Researcher: The target is an oxidoreductase FAD-binding domain protein, or possibly one domain of it: MADGTARNGTPFRPAAEAPNMDIEGTPVTVESSRDVGAETIALELETPEGFDALPGQFVLLRAVPWDVDESAEIDDDDVVMRHYTLSSPGVDETFEITVGIDPDGDLSPWLADLEGGETVHVEGPFGTITYEGDRDVVAVAGGPGVGPAVAIAEAAHEAGHDATVIYQDDAPAHEDRLEALEDAGADVAVLEDDDEAGLVDAIDSHVDDGQLYAFGFETFVTTVADAIDDAGGDADEALIENFG

The starting design is a nanobody: QVQLVESGGGSVQAGGSLRLSCAASGRTFGIAYMAWFRQAPGKERENVAVINWYDGRTYYAESVKGRFTISRDNAKNTVYLQMNSLKPEDTAVYYCAAYDAGGFNGDRGPPKVYWGQGTQVTVSS

Predicted starting complex, target first:
Amino acid sequence: MADGTARNGTPFRPAAEAPNMDIEGTPVTVESSRDVGAETIALELETPEGFDALPGQFVLLRAVPWDVDESAEIDDDDVVMRHYTLSSPGVDETFEITVGIDPDGDLSPWLADLEGGETVHVEGPFGTITYEGDRDVVAVAGGPGVGPAVAIAEAAHEAGHDATVIYQDDAPAHEDRLEALEDAGADVAVLEDDDEAGLVDAIDSHVDDGQLYAFGFETFVTTVADAIDDAGGDADEALIENFG
Amino acid sequence: QVQLVESGGGSVQAGGSLRLSCAASGRTFGIAYMAWFRQAPGKERENVAVINWYDGRTYYAESVKGRFTISRDNAKNTVYLQMNSLKPEDTAVYYCAAYDAGGFNGDRGPPKVYWGQGTQVTVSS
């Protein structure tokens, strides 16, 4: 019998169907999981048929607690859903999401224990913030925003455009991809959480260098929007995804 | 927290129509789905219709398919249920629900289903 118990004792399982909603997610196989930062993993997921996602788009991932009988009708209150933004520059046989691990979280400890061959259920792609390989980019990221920021910067480089990544996080993730981008000619700044002056200075230095993207939680993206305006840019023209 | 306020319930003769509204307010950024449920006396609450907030895709219980239409106005954070060709068996308290994923690239805050207080629909023979 396969052990479905999460490492921290928070058991979940994939939600094949939500019986009270008559909505199905698409089952996708976890191809691999890897550590990408001290508190962060990346999941490579099998690309479903017809999944034409662009960097900046996201999926809705669903799970239910393991103690709900799989043959029983699932209560809507038992379904746990989370949004995850694409963290790969495109899709081919797989696509990637980046998952920050919160030990007190509802879902992320379980995701951290997934291995290749297991199944998760996703719906998507969703979202109107996209990158189509058509211009230079300046991607500003806080925390898990590094996933889409690196993805967009990589897509820009692959399309022959300049990329800048400005990333604030005390526990940086995707450092190998950030180093590769910098080695390929991108401008990369990695800043500590308490370095607001450095964040503002980096934004001021790059505000005119391409299409601005910002990914992060509400306080972060509010600070970034203000910094763009103070630098003489237009925050209303920036593509900002507020994680909440 | 999200607050849901239903309106539009009432009494109607069989064959008639009603339109329910549900306005969402508060911290609504994480709402992935909105739905209508109903509960008739002595029965369990059942899903009537669901709408995906991101792409507008809709789902219906078989018992209401072709008669009820769920729709949305994202600018007003409002979902509607147009109920046509009403039957006595549609008599129930109708509830609006909002499904908050609880995390956008994060895992802070519980996932939540928010419920309205309900609005009575009564269909006479």
């Amino acid at each position: 019998m396969a052990d479905g118990t999460a490492r921290n004792g928070t058991p979940f399982r994939p939600a094949a169907e939500a019986p009270n909603m008559d909505i199905e997610g698409t089952p996708v196989t976890v191809e691999s999981s890897r550590d990408v930062g001290a508190e962060t993993i990346a999941l490579e997921l099998e690309t479903p048929e017809g999944f034409d996602a662009l960097p900046g788009q996201f999926v809705l991932l669903r799970a239910v607690p393991w103690d709900v009988d799989e043959s029983a009708e699932i209560d809507d209150d038992d379904v746990v859903m989370r949004h995850y933004t694409l963290s790969s520059p495109g899709v081919d046989e797989t696509f990637e999401i980046t998952v920050g691990i919160d030990p007190d979280g509802d879902l992320s400890p379980w995701l951290a224990d997934l291995e290749g061959g297991e199944t998760v259920h996703v719906e998507g792609p969703f979202g109107t913030i996209t990158y189509e390989g058509d211009r230079d980019v300046v991607a500003v990221a806080g925390g898990p925003g590094v996933g889409p920021a690196v993805a967009i910067a990589e897509a820009a480089h692959e399309a022959g455009h300049d990329a800048t990544v400005i990333y604030q996080d005390d526990a940086p993730a995707h450092e190998d991809r950030l180093e590769a981008l910098e080695d390929a000619g991108a401008d990369v700044a990695v800043l500590e959480d308490d370095d607001e002056a450095g964040l503002v200075d980096a934004i001021d230095s790059h505000v005119d260098d391409g299409q601005l993207y910002a990914f992060g939680f509400e306080t972060f993206v509010t600070t970034v929007a203000d910094a763009i305006d103070d630098a003489g840019g237009d925050a209303d023209e920036a593509l900002i995804e507020n994680f909440g | 927290q999200v607050q849901l306020v239903e309106s539009g319930g009432g009494s109607v003769q069989a064959g008639g129509s009603l339109r329910l509204s549900c306005a969402a307010s508060g911290r609504t950024f994480g709402i992935a789905y909105m739905a209508w449920f109903r509960q008739a006396p002595g029965k369990e609450r059942e899903n009537v219709a669901v709408i995906n907030w991101y792409d507008g895709r809709t789902y219906y219980a078989e018992s209401v398919k072709g008669r009820f239409t769920i729709s949305r106005d994202n600018a007003k954070n409002t979902v509607y249920l147009q109920m046509n060709s009403l039957k006595p068996e549609d008599t129930a308290v109708y509830y609006c629900a909002a499904y908050d994923a609880g995390g956008f690239n994060g895992d802070r805050g519980p996932p939540k289903v928010y419920w309205g207080q309900g609005t009575q629909v009564t269909v006479s023979s």

How does it sit on the target?

Modeller: The structures and binding changes described here are computational predictions, not observations. Numbering runs sequentially along each chain, without an antibody scheme.

The binder's CDR3 follows the target strand from Arg82 to Thr85. Its Phe104 rests among target Phe58, His83 and Phe243, its Asn105 hydrogen-bonds to the strand, and its Asp107 forms a salt bridge with Arg82. In CDR1, Tyr33 covers a hydrophobic patch and hydrogen-bonds to target Glu123, while CDR2 gathers around target Phe126.

Researcher: The first round puts threonine in place of Gly106, in CDR3. What happens?

Modeller: It is predicted to boost binding and becomes the incumbent, the best design so far. Glycine only grazes target Arg82 and Phe217, whereas threonine settles against the Phe217 ring. Its branched side chain may help by burying surface and restricting the loop. Nearby, binder Gly102 gains a backbone hydrogen bond to target His83 as Gly103 loses one.

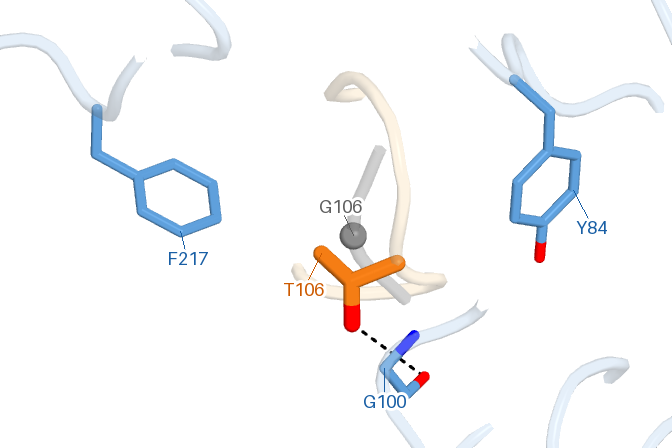
Threonine (orange) in place of Gly106 (gray), with target Tyr84, Gly100 and Phe217 (blue). The close-ups each come from a single predicted structure, whose polar contacts are dashed; the description keeps to bonds found in a majority of the models.

Researcher: What about phenylalanine in place of Gly30, in CDR1?

Modeller: That is predicted to be neutral, so glycine stays. Gly30 hardly reaches target His83, while the new ring lies against His83, Phe243 and Gly244. However, binder Phe29 loses its hold on the latter two, so one ring may simply be taking over from another.

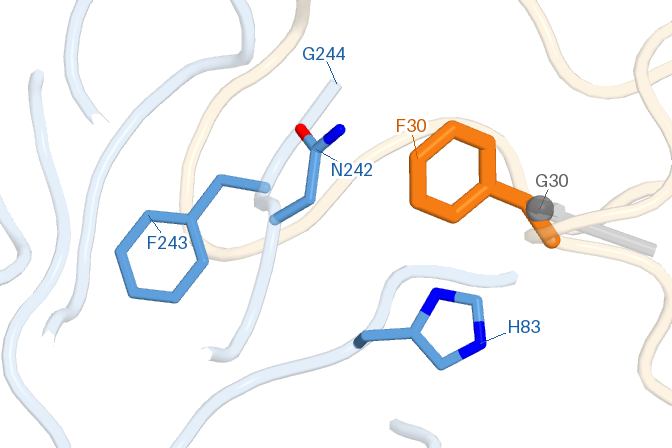
Phenylalanine in place of Gly30, with target His83, Phe243 and Gly244.

Researcher: And glycine in place of Thr106 together with aspartate in place of Val113, both in CDR3?

Modeller: Predicted affinity falls sharply, and neither is kept. Glycine gives up the contact with target Phe217. Val113 rests against target Asp76, and aspartate there brings a negative charge close to both Asp76 and Asp77. Repulsion probably adds to the cost of undoing the threonine, though the aspartate is not tested alone.

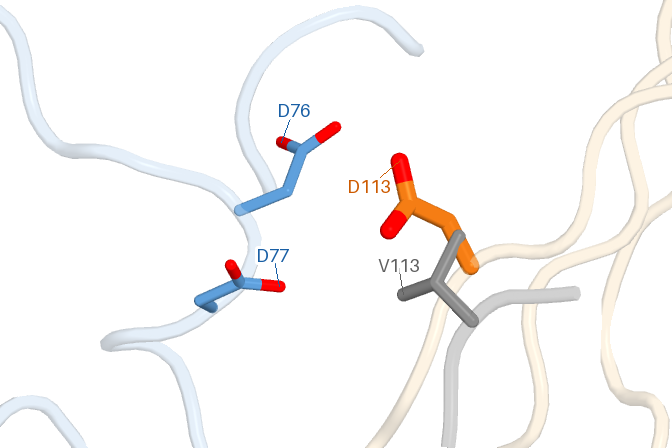
Aspartate in place of Val113, with target Asp76 and Asp77.

Researcher: How does aspartate in place of Asn105, in the same loop, fare?

Modeller: Predicted affinity is about the same, and the incumbent stands. Both residues hydrogen-bond to target Thr85 and the His83 backbone, and both touch Pro144 and Phe243. Aspartate also meets target Tyr84. Their shared shape and ability to accept hydrogen bonds seem to matter more here than charge.

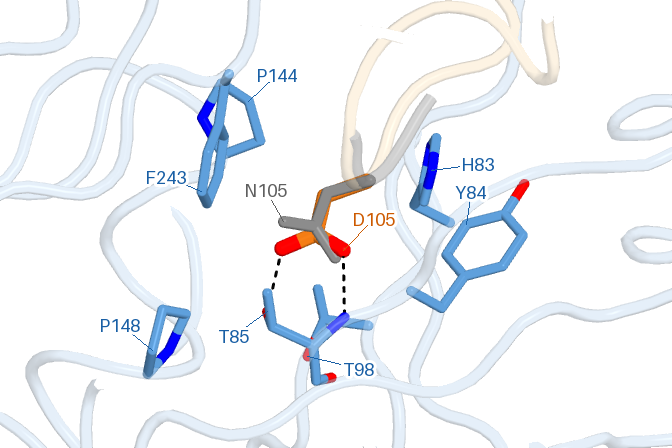
Aspartate in place of Asn105, with target His83, Tyr84, Thr85, Pro144 and Phe243.

Researcher: This round has serine in place of Trp53, in CDR2, and leucine in place of Pro111, in CDR3. What is the result?

Modeller: The pair is predicted to be beneficial, and both are carried forward. Neither tryptophan nor serine at 53 makes a lasting contact with the target. At 111, proline touches target Val80, while the longer, more flexible leucine leans on Val79. That is the visible change at the interface, but the gain cannot be assigned to either replacement alone.

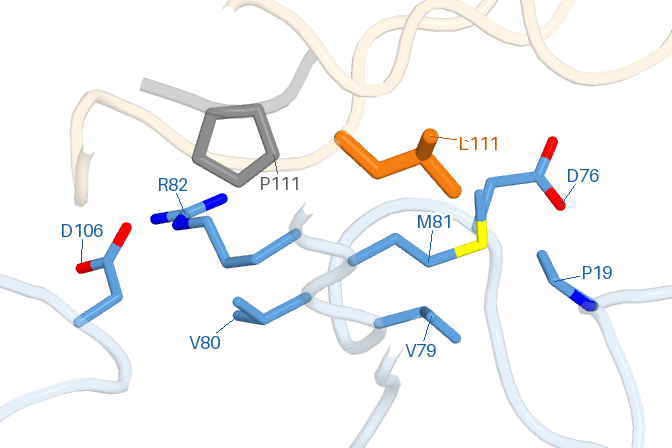
Leucine in place of Pro111, with target Val79, Val80, Met81 and Arg82.

Researcher: What follows from tyrosine in place of Phe29, in CDR1, with asparagine in place of Asp107, in CDR3?

Modeller: Predicted affinity is lower, so both are dropped. Phe29 lies along target Asn242, Phe243 and Gly244, but tyrosine keeps only Gly244. Binder Asp107 pairs with target Arg82 and hydrogen-bonds to the backbone of target Asp106, Leu107 and Ser108, as well as the serine's side chain. Uncharged asparagine merely touches Ser108. Losing that network is a plausible cause, although the tyrosine may contribute.

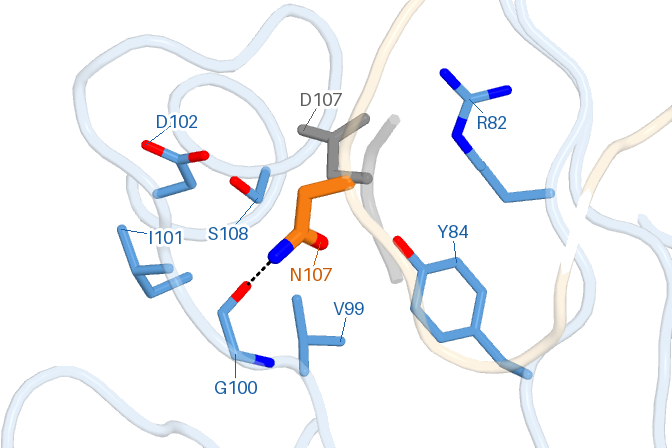
Asparagine in place of Asp107, with target Arg82, Tyr84, Asp102 and Ser108.

Researcher: And isoleucine in place of Leu111, in CDR3?

Modeller: It is predicted to be neutral, and leucine remains. Isoleucine exchanges the contact with target Val79 for Val80, Arg82 and Asp106. Either hydrophobic side chain appears to be accommodated, and touching more residues does not by itself improve a design.

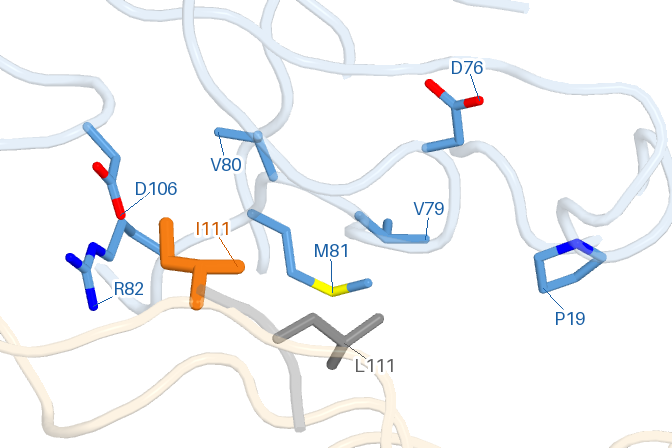
Isoleucine in place of Leu111, with target Val79, Val80, Arg82 and Asp106.

Researcher: What does leucine in place of Phe29, in CDR1, do?

Modeller: Predicted affinity rises, giving a new incumbent. Leucine stays against target Asn242 and Gly244 but lets go of Phe243. Elsewhere, binder Arg27 gains a salt bridge with target Glu218, Tyr33 reaches target Trp66, and framework Phe37 meets target Ala72. The smaller side chain may let the binder settle more favorably, so the benefit could be indirect.

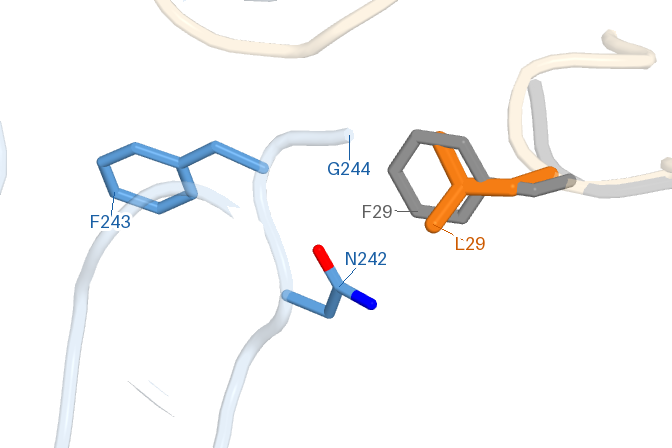
Leucine in place of Phe29, with target Asn242, Phe243 and Gly244.

Researcher: Staying in CDR1, what about threonine in place of Tyr33?

Modeller: It is predicted to diminish binding greatly, and tyrosine is retained. Tyrosine spreads across target Ile23, Leu60, Trp66 and Met81 while hydrogen-bonding to Glu123. Threonine only brushes target Arg62. It also has a hydroxyl, but is probably too short to cover the patch or reach the glutamate. The salt bridge from binder Arg27 disappears too.

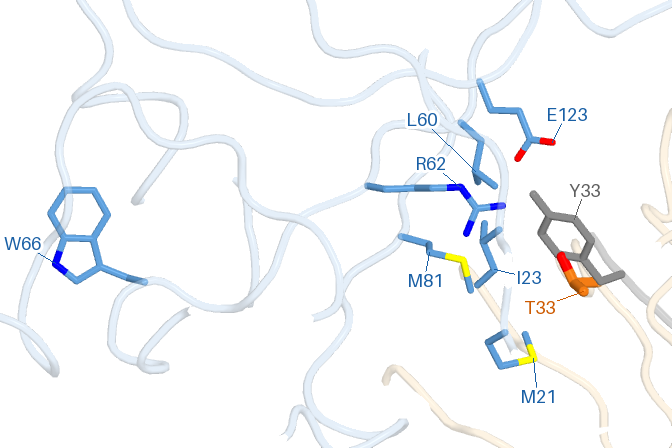
Threonine in place of Tyr33, with target Ile23, Leu60, Arg62, Trp66, Met81 and Glu123.

Researcher: Now CDR3 takes tyrosine in place of Phe104 and alanine in place of Thr106. How does that compare?

Modeller: The combination is predicted to be deleterious and is set aside. Tyrosine preserves the contacts with target Phe58, His83 and Phe243, including the backbone hydrogen bond to Phe243, and alanine still touches target Phe217. Some contacts elsewhere vanish, such as binder Leu29 with target Asn242, but the local ones do not explain the loss or single out either replacement.

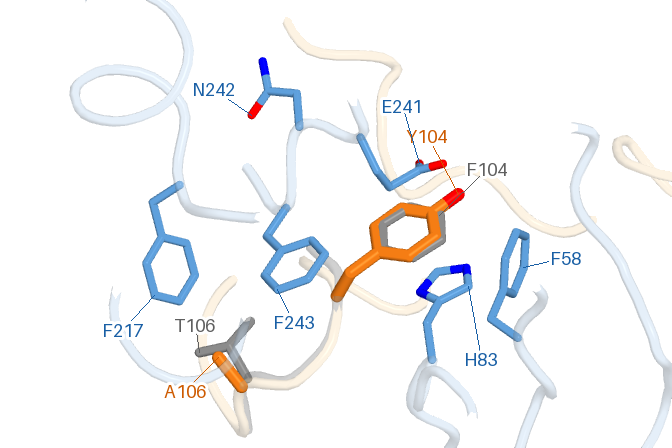
Tyrosine in place of Phe104 and alanine in place of Thr106, with target Phe58, His83, Phe217 and Phe243.

Researcher: And leucine in place of Tyr99, at the start of CDR3?

Modeller: Predicted affinity is essentially unchanged, so tyrosine stays. Both side chains rest on target Trp66, with leucine trading Ser71 for Ile74. The binder's framework loses contact with target Ala72 and picks up Ile74 as well. These exchanges may roughly cancel.

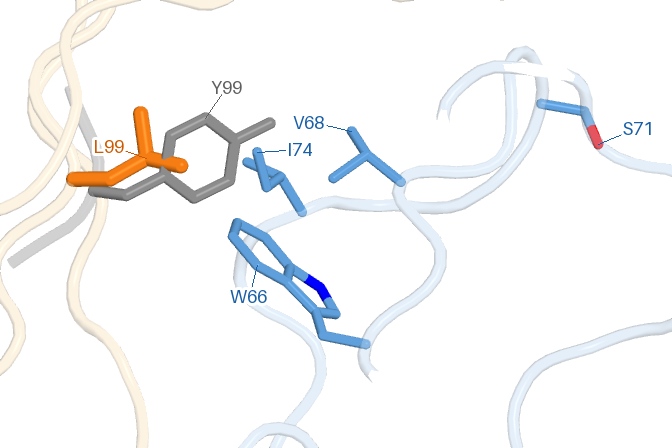
Leucine in place of Tyr99, with target Trp66, Val68, Ser71 and Ile74.

Researcher: What of phenylalanine in place of Asn52, in CDR2, alongside leucine in place of Val113, in CDR3?

Modeller: Predicted affinity is far lower, and the incumbent holds. Asparagine sits against target Phe126, whereas phenylalanine meets Ile23 instead. Leucine presses on target Asp76, which valine only skims in the incumbent. The contacts with target Glu218, Trp66 and Ala72 that arrived with binder Leu29 are lost. Extra bulk at either position may disturb the fit.

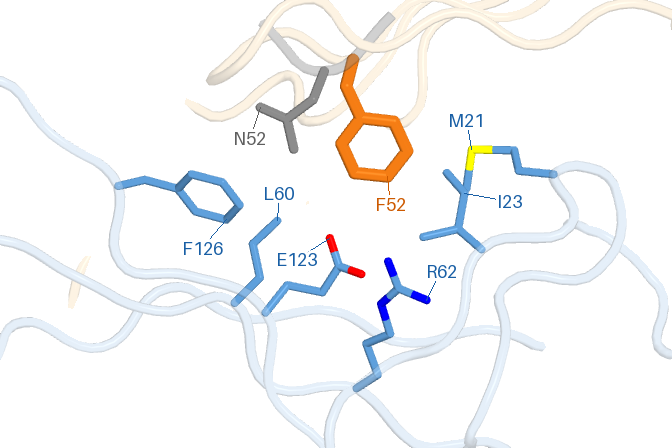
Phenylalanine in place of Asn52, with target Ile23, Leu60, Glu123 and Phe126.

Researcher: And leucine in place of Asn52, by itself?

Modeller: That is predicted to be strongly deleterious, so asparagine is kept. Leucine still touches target Phe126, yet binder Leu29, Tyr33 and Phe37 lose target Asn242, Trp66 and Ala72, respectively. Both designs with a hydrophobic replacement at 52 fare badly, suggesting that a compact polar residue suits this spot, though its direct contact does not reveal why.

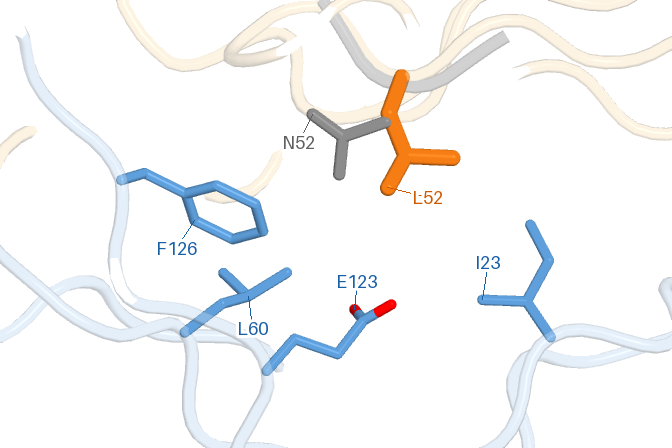
Leucine in place of Asn52, with target Ile23, Leu60, Glu123 and Phe126.

Researcher: How about arginine in place of Tyr33, in CDR1?

Modeller: It is predicted to diminish binding and is not adopted. Arginine forms a salt bridge with target Glu123 and lies against Met21 and Met81, but gives up Ile23, Leu60 and Trp66. It also brings positive charge near target Arg62, and the binder shifts on the target. Its length and charge may recover part of tyrosine's role, which would fit a smaller loss than with threonine.

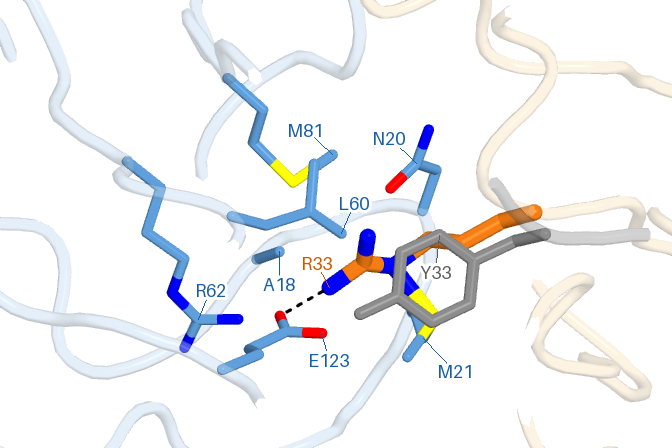
Arginine in place of Tyr33, with target Met21, Arg62, Met81 and Glu123.

Researcher: Which design is best overall?

Modeller: It has leucine in place of Phe29, serine in place of Trp53, threonine in place of Gly106 and leucine in place of Pro111. Its predicted affinity is far higher than the starting design's, and its interface is modelled with confidence.

Its sequence is: QVQLVESGGGSVQAGGSLRLSCAASGRTLGIAYMAWFRQAPGKERENVAVINSYDGRTYYAESVKGRFTISRDNAKNTVYLQMNSLKPEDTAVYYCAAYDAGGFNTDRGPLKVYWGQGTQVTVSS

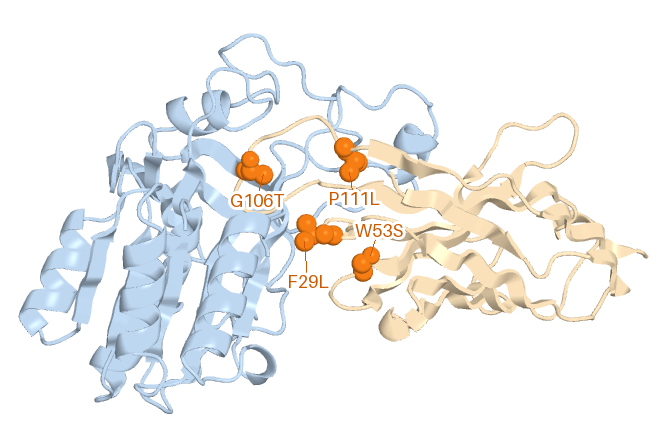
The whole final complex, with the target pale blue, the binder pale orange and side chains that differ from the start as orange spheres.

Researcher: So what does this target want from a binder?

Modeller: The predictions favor a CDR3 hydrogen-bonded along the target strand from Arg82 to Thr85. That loop offers phenylalanine at 104 to the target's aromatic cluster, asparagine or aspartate at 105 to Thr85, threonine at 106 to Phe217, and a carboxylate at 107 to Arg82 and the adjacent loop. The preferences at 104 and 107 rest on paired replacements, so they are less certain. Leucine or isoleucine serves at 111, and tyrosine or leucine at 99.

In the binder's other loops, the predictions favor tyrosine at 33, combining a broad ring with a hydrogen bond to target Glu123, leucine over an aromatic at 29, and compact, polar asparagine at 52 beside target Phe126. They argue against a short or positively charged side chain at 33, hydrophobic bulk at 52 and, probably, negative charge at 113 facing target Asp76 and Asp77.